The target was a YCII-related domain-containing protein from Actinomycetes, possibly a single domain of it: MPTFAVTYSYSDDTAAGRDQHRPRHVEFLQSQFDGGRLVKSGPFGPDEAPGALLLITGESKADVEALMDQDPFFQNDRVEERSIRQWNIFFGANEK

The starting design was an 87-residue minibinder: EKIVAELNGLPLVYNEERGKLELEANSKEEIEKILEDEETYKRLLEAMKKYNISMAILRAKDGTIYAFYLFDGKITGPYYSPNGRLQ

Predicted starting complex, target first:
Amino acid sequence: MPTFAVTYSYSDDTAAGRDQHRPRHVEFLQSQFDGGRLVKSGPFGPDEAPGALLLITGESKADVEALMDQDPFFQNDRVEERSIRQWNIFFGANEK
Amino acid sequence: EKIVAELNGLPLVYNEERGKLELEANSKEEIEKILEDEETYKRLLEAMKKYNISMAILRAKDGTIYAFYLFDGKITGPYYSPNGRLQ
Repeated sequence: MPTFAVTYSYSDDTAAGRDQHRPRHVEFLQSQFDGGRLVKSGPFGPDEAPGALLLITGESKADVEALMDQDPFFQNDRVEERSIRQWNIFFGANEK
Repeated sequence: EKIVAELNGLPLVYNEERGKLELEANSKEEIEKILEDEETYKRLLEAMKKYNISMAILRAKDGTIYAFYLFDGKITGPYYSPNGRLQ
């Protein structure tokens, strides 16, 4: 099943709103991790603009878009920009 | 801000403005001792449930965070962040 790189960009003015929705957001991600749709994720480092990378499996970009539309952060306008791009592993394909 | 518990000598404080339980430690090792000790770990989780507070943030001076979340009656965590940024 293909893997997609999903990135979120956050703005400073959504920080409090993100904390309001973060427990639901983390529960959503936990359930996708447990179900195998979320492979890995994490926020960008402190020297980068605020945001996150999420590696999501899906049959197509549309499938991943539909799944990620259910993220409480996205549903509540706490994501400034979202991108979804298929990500093909070139190095590390034999590591799990 | 009100102290709602004491964990291994450190105050667990409710931050009304941010709606979170917060604990400040000198090092991540102090936090890890709290999480490894059944009594203090239980006290943290009980405070979240008793006060129905959805986030608890244990923060060290070097920026390290351990986070817990309460949603739908269930607590998840700890979630570790080496630099203070959360998912």

The site had two parts. A helical face of the target presented Pro23, Val26 and Leu29 among the polar Asp19, Arg22, Arg24, Glu27 and Gln30. Nearby, a strand carrying Ser41, Gly42 and Pro43 led into a loop running from Phe44 to Pro50.

The binder met the helix with strand residues including Met55, Tyr69, Phe71 and Tyr79, while its tail, Asn83 to Gln87, also reached the target's strand and loop. Each candidate was made from, and compared with, the best design so far, called the template. All structures and shifts in binding described here were predicted by computation, and none was measured.

## Candidate 1: Leu86

Changing the binder's Leu86 to His made binding less likely, by the model. Leucine had rested against the target's Arg22, whereas the histidine variant could not be placed reliably. A polar ring may have been a poorer partner for arginine's hydrocarbon stem.

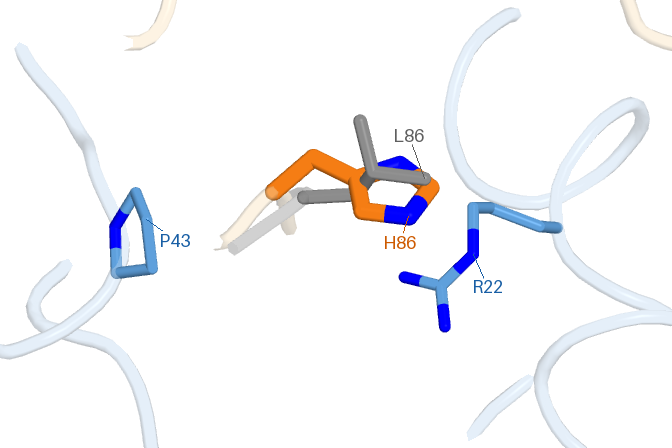
Leu86 to His, with the old side chain gray, the new one orange, and the target's Arg22 and Pro43 blue. Only one of the repeated predictions is pictured each time, with dashes for its possible hydrogen bonds; the text follows the consensus of the predictions, so the two can differ.

## Candidate 2: Asn83

With Asn83 changed to Tyr, the binder was predicted to be about as likely to bind, and the template stayed. Both side chains lay against Pro46 in the target's loop, so the ring found no new partner. Elsewhere, binder Arg18 gained a salt bridge to target Asp19, while binder Met55 lost touch with target Pro23.

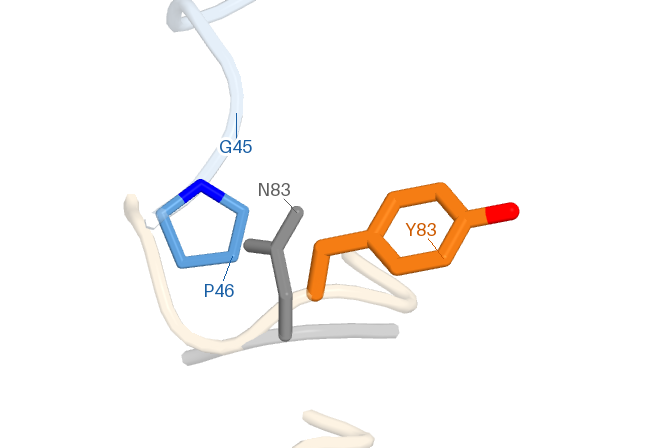
Asn83 to Tyr, beside the target's Gly45 and Pro46.

## Candidate 3: Phe71

The change of binder Phe71 to Val made the design far more likely to bind, by the model, and it became the template. From its strand, phenylalanine had touched the target's Arg24 and Glu27. Valine kept both and added Pro23. The binder's neighbouring Asp72 also formed a salt bridge with target Arg24, although it came near the like charge of Glu27. The smaller side chain probably let the strand settle closer to the helix, and valine's branched shape generally suits strands.

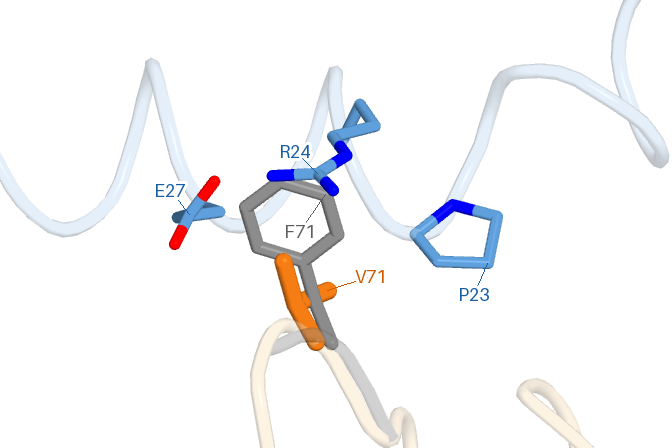
Phe71 to Val, with the target's Pro23, Arg24 and Glu27.

## Candidate 4: Tyr69

The model judged binding far less likely when binder Tyr69 became Trp. Either ring at this strand position covered the target's Arg22, Pro23 and Val26. However, binder Leu86 lost a backbone hydrogen bond to target Arg22 that the template had, while binder Arg18 gained a salt bridge to target Asp19. The larger ring may have disturbed the seating of the tail.

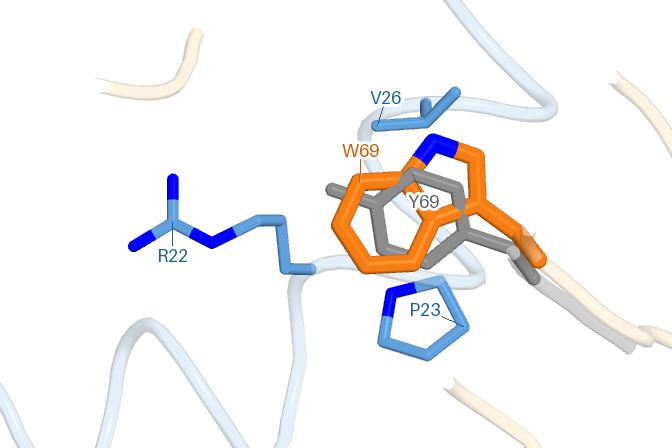
Tyr69 to Trp, with the target's Arg22, Pro23 and Val26.

## Candidate 5: Val71

Changing Val71 to Met left the binder far less likely to bind in the prediction. Methionine touched the same target residues, Pro23, Arg24 and Glu27, so the contacts alone did not explain the drop. Together with the earlier phenylalanine, it suggested that this spot favored a compact side chain.

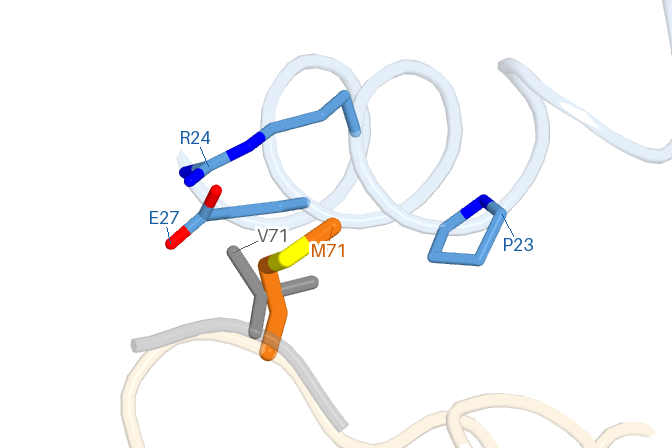
Val71 to Met, near the target's Pro23, Arg24 and Glu27.

## Candidate 6: Tyr69, Leu70 and Val71

This candidate combined Tyr69 to Phe, Leu70 to Ser and Val71 to Arg along one binder strand, and was far less likely to bind, by the model. All three original residues had met the target's Pro23, Leu70 only faintly. No dependable arrangement of the new complex emerged. A long, positive side chain near target Arg24 was a plausible liability, but its effect could not be separated from the others.

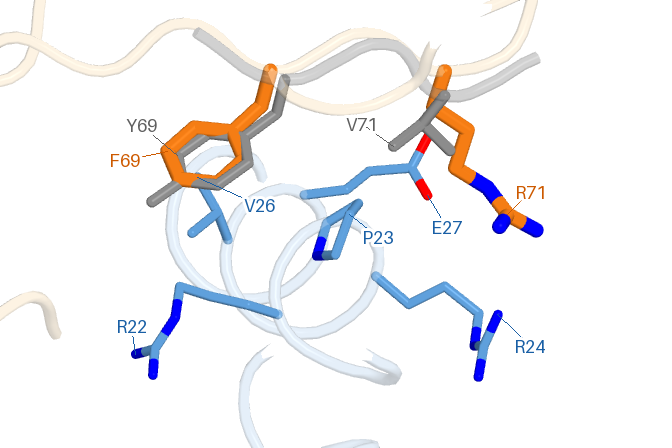
Tyr69 to Phe and Val71 to Arg, with the target's Arg22, Pro23, Arg24, Val26 and Glu27.

## Candidate 7: Val71, Asn83 and Arg85

Together, the binder changes Val71 to Phe, Asn83 to Thr and Arg85 to Tyr sharply lowered the predicted likelihood of binding. Arg85 had lain against the target's Pro43, Gly45, Pro46 and Pro50 and hydrogen-bonded to the backbone of Phe44, Gly45 and Glu48. The variant's placement was uncertain. Tyrosine lacks arginine's array of hydrogen-bond donors, but the return of Phe71 could also have contributed.

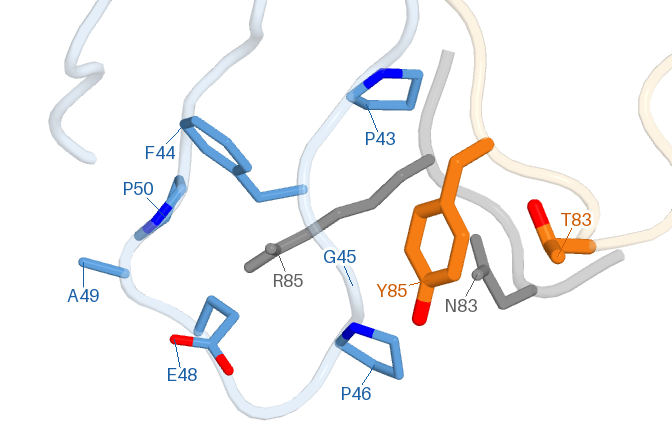
Arg85 to Tyr and Asn83 to Thr, with target residues including Phe44, Gly45, Pro46 and Glu48.

## Candidate 8: Tyr69, Val71 and Arg85

A binder carrying Tyr69 to Phe, Val71 to Lys and Arg85 to Tyr was far less likely to bind, according to the model. The first two positions had faced the target's helix and the third its loop, so both parts of the interface were altered at once. With no trustworthy structure of the new complex, the cause remained open.

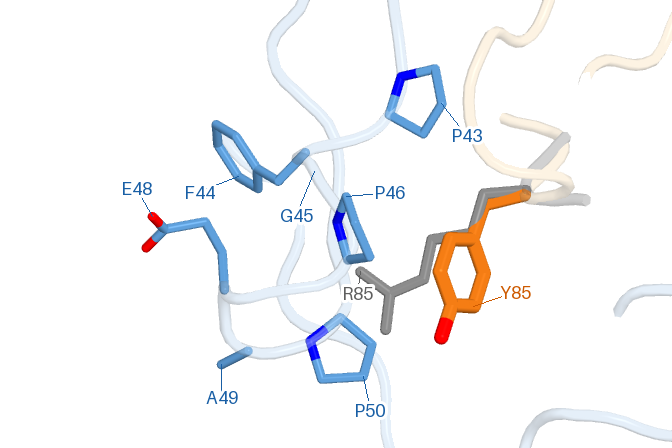
Arg85 to Tyr, with target residues including Pro43, Phe44, Glu48 and Pro50.

## Candidate 9: Tyr69, Leu70 and Tyr79

Changing binder Tyr69 to Phe, Leu70 to Phe and Tyr79 to Trp reduced the modelled likelihood of binding. Phe69 kept tyrosine's partners, while Phe70 made no lasting contact. Trp79, on another strand, still touched the target's Val26 but merely leaned on Gln30, to which Tyr79 had hydrogen-bonded. That lost bond may have mattered, though it was not tested alone.

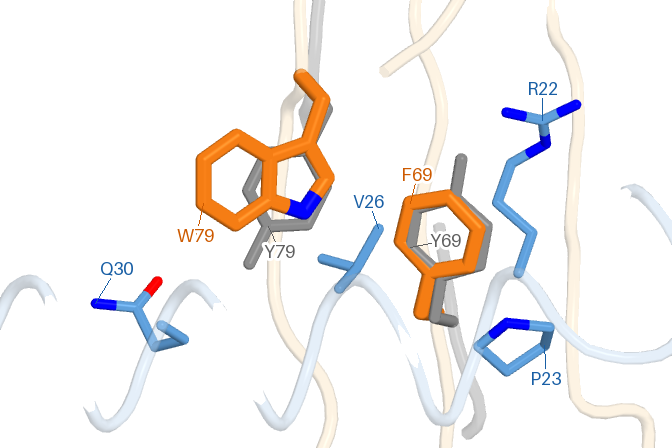
Tyr69 to Phe and Tyr79 to Trp, with the target's Arg22, Pro23, Val26 and Gln30.

## Candidate 10: Gln87

Shortening the binder's terminal Gln87 to Asn made it less likely to bind, by the model. Asparagine preserved the hydrogen bonds to the target's Arg22 and Ser41 and the contact with Leu29. It no longer touched target Gly42 or bonded to its backbone, and binder Leu86 lost its bond to Arg22. The same amide, one carbon shorter, apparently lacked the reach.

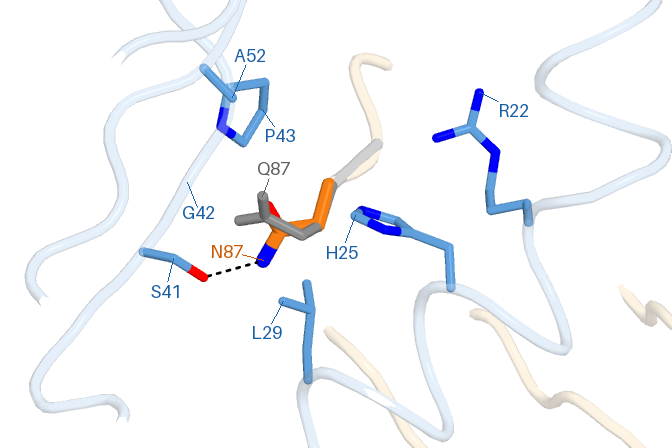
Gln87 to Asn, with target residues including Arg22, Leu29, Ser41 and Gly42.

## Candidate 11: Leu86

When binder Leu86 was changed to Pro, predicted binding became far less likely. Leucine had held the target's Arg22 through both side-chain contact and a backbone hydrogen bond. The variant could not be positioned with confidence. Proline has no backbone NH and restricts the chain's shape, either of which could have upset the tail.

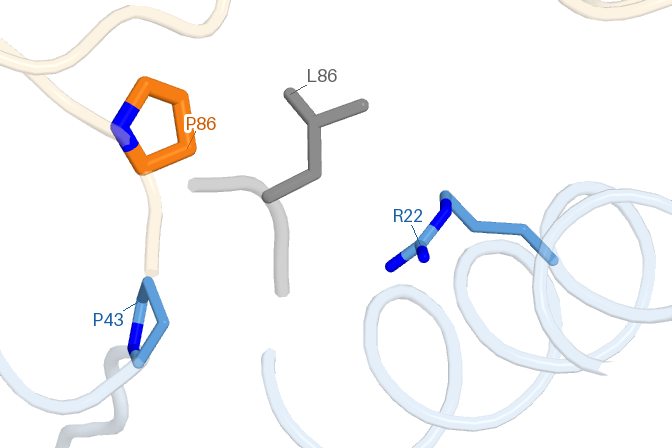
Leu86 to Pro, overlaid on the template's pose, with the target's Arg22 and Pro43.

## Candidate 12: Lys20, Tyr69 and Leu86

Lys20 to Ile, Tyr69 to Leu and Leu86 to Tyr gave a binder that the model rated far less likely to bind. The changes removed the charge paired with target Asp19, the ring lying on the helix and the leucine against target Arg22. The new geometry was too uncertain to show which loss counted most.

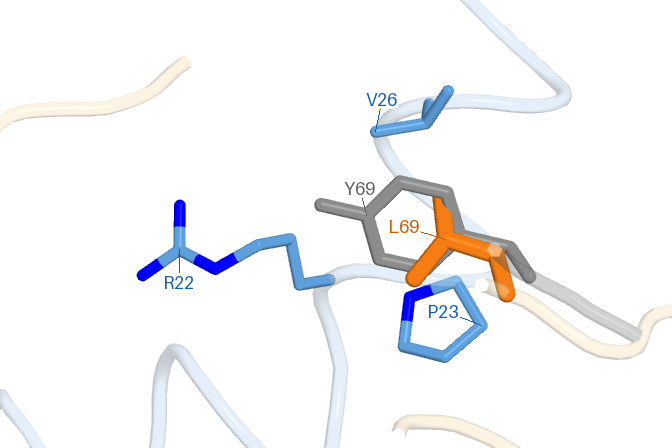
Tyr69 to Leu, with the target's Arg22, Pro23 and Val26.

## Candidate 13: Leu10, Tyr41 and Met55

With Leu10 to Lys, Tyr41 to Lys and Met55 to Arg, the binder was more likely to bind, by the model, and all three changes entered the template. Its positions 10, in a strand, and 41, in a helix, had no persistent target contact before or after. At strand position 55, arginine kept methionine's contacts with target Asp19 and Pro23 but lost Arg22. Binder Lys20 also lost its salt bridge to Asp19. Arginine's charge may have suited that acidic residue, but no replacement salt bridge appeared, and the gain could not be assigned to any one change.

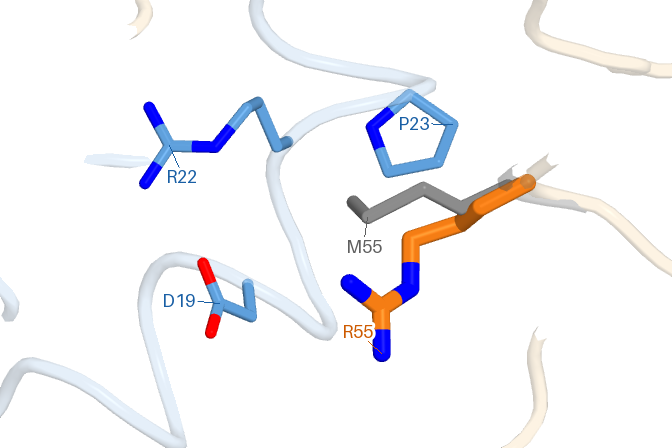
Met55 to Arg, with the target's Asp19, Arg22 and Pro23.

## Candidate 14: Ser54, Arg55 and Arg85

After binder Ser54 went to Trp, Arg55 to Met and Arg85 to Leu, the computed likelihood of binding fell steeply. Trp54 reached the target's Asp19 and Pro23, where serine had only grazed Pro23, but Met55 made no stable contact. Leu85 retained target Pro43 and Gly45 while losing all of arginine's hydrogen bonds, and binder Asn83 and Val71 lost target Pro46 and Glu27, respectively. A loosened hold on the loop was a likely contributor, though not an isolated one.

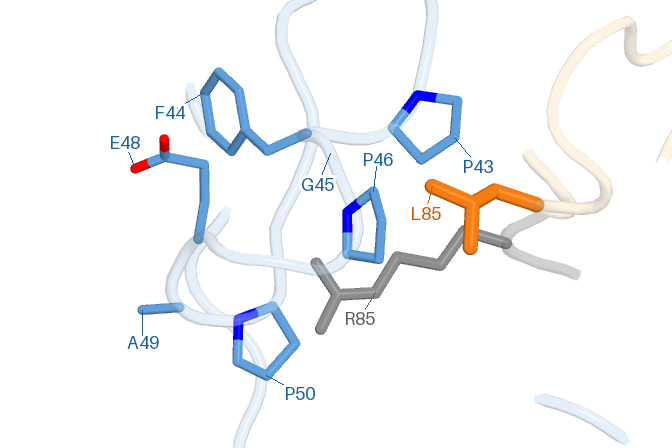
Arg85 to Leu, with target residues including Pro43, Phe44, Gly45 and Glu48.

## Candidate 15: Thr76

Changing binder Thr76 to Leu made binding more likely in the model, and the change was carried forward. Threonine had made no sustained contact from its strand, whereas leucine reached the target's Val26 and Glu27. The longer, nonpolar side chain seemed to extend the patch covering the helix.

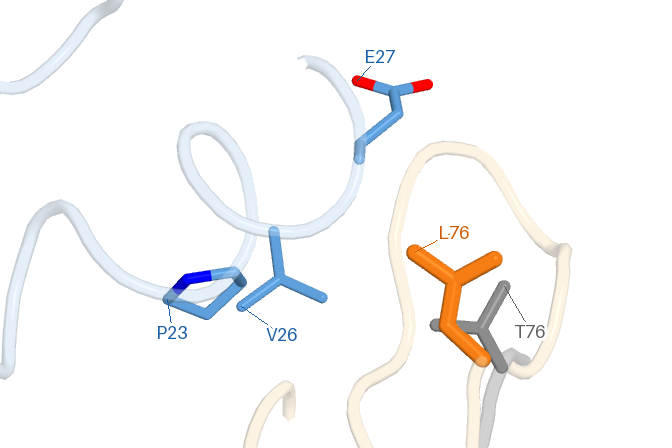
Thr76 to Leu, with the target's Pro23, Val26 and Glu27.

## Candidate 16: Ser54

Ser54 to Phe, in a binder loop, left the design less likely to bind, by the model. Serine had sat against the target's Pro23 in this template. Phenylalanine only brushed it, and binder Arg55 lost that contact too, suggesting that the ring crowded this edge of the interface.

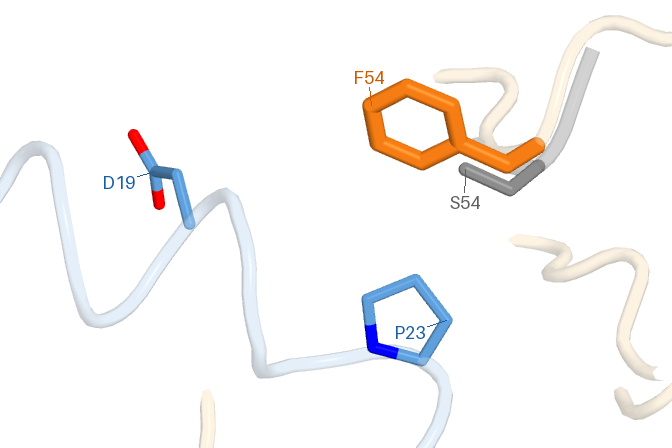
Ser54 to Phe, beside the target's Asp19 and Pro23.

## Candidate 17: Asn83

Changing binder Asn83 to Leu lowered the predicted chance of binding. Both residues touched the target's Pro46, and binder Tyr79 even gained packing against target Gln30. The contacts did not explain the decline.

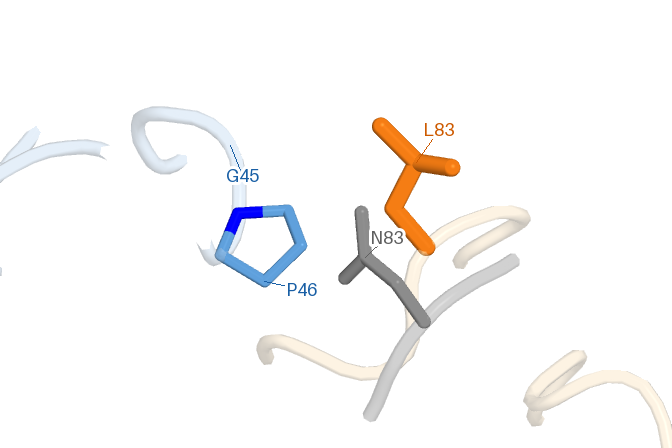
Asn83 to Leu, beside the target's Gly45 and Pro46.

## The resulting design

The best design overall was candidate 15: EKIVAELNGKPLVYNEERGKLELEANSKEEIEKILEDEETKKRLLEAMKKYNISRAILRAKDGTIYAFYLVDGKILGPYYSPNGRLQ

It carried Leu10 to Lys, Tyr41 to Lys, Met55 to Arg, Phe71 to Val and Thr76 to Leu. By the model, it was far more likely to bind than the start, and its interface was predicted with confidence.

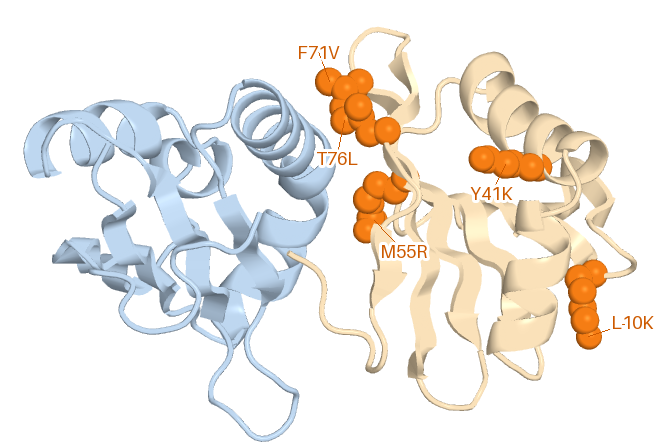
The whole final complex, with the target pale blue, the binder pale orange and side chains differing from the start as orange spheres.

Against the target's helix, the predictions favored a binder with Tyr69, a compact Val71, a nonpolar Leu76 and a Tyr79 able to hydrogen-bond to target Gln30. At the edges, binder Asp72 paired with target Arg24, a small Ser54 sufficed, and Arg55 was supported only as part of a combination. In the binder's tail, they favored Leu86 against target Arg22 and a Gln87 long enough to reach target Gly42. Arg85 supplied hydrogen bonds to the target's loop backbone, although it was never changed alone.

The predictions argued against extra bulk at binder positions 54, 69 and 71, leucine at 83, histidine or proline at 86, and a shorter amide at 87. Added hydrophobic surface appeared useful where it reached new target residues while leaving the existing fit intact.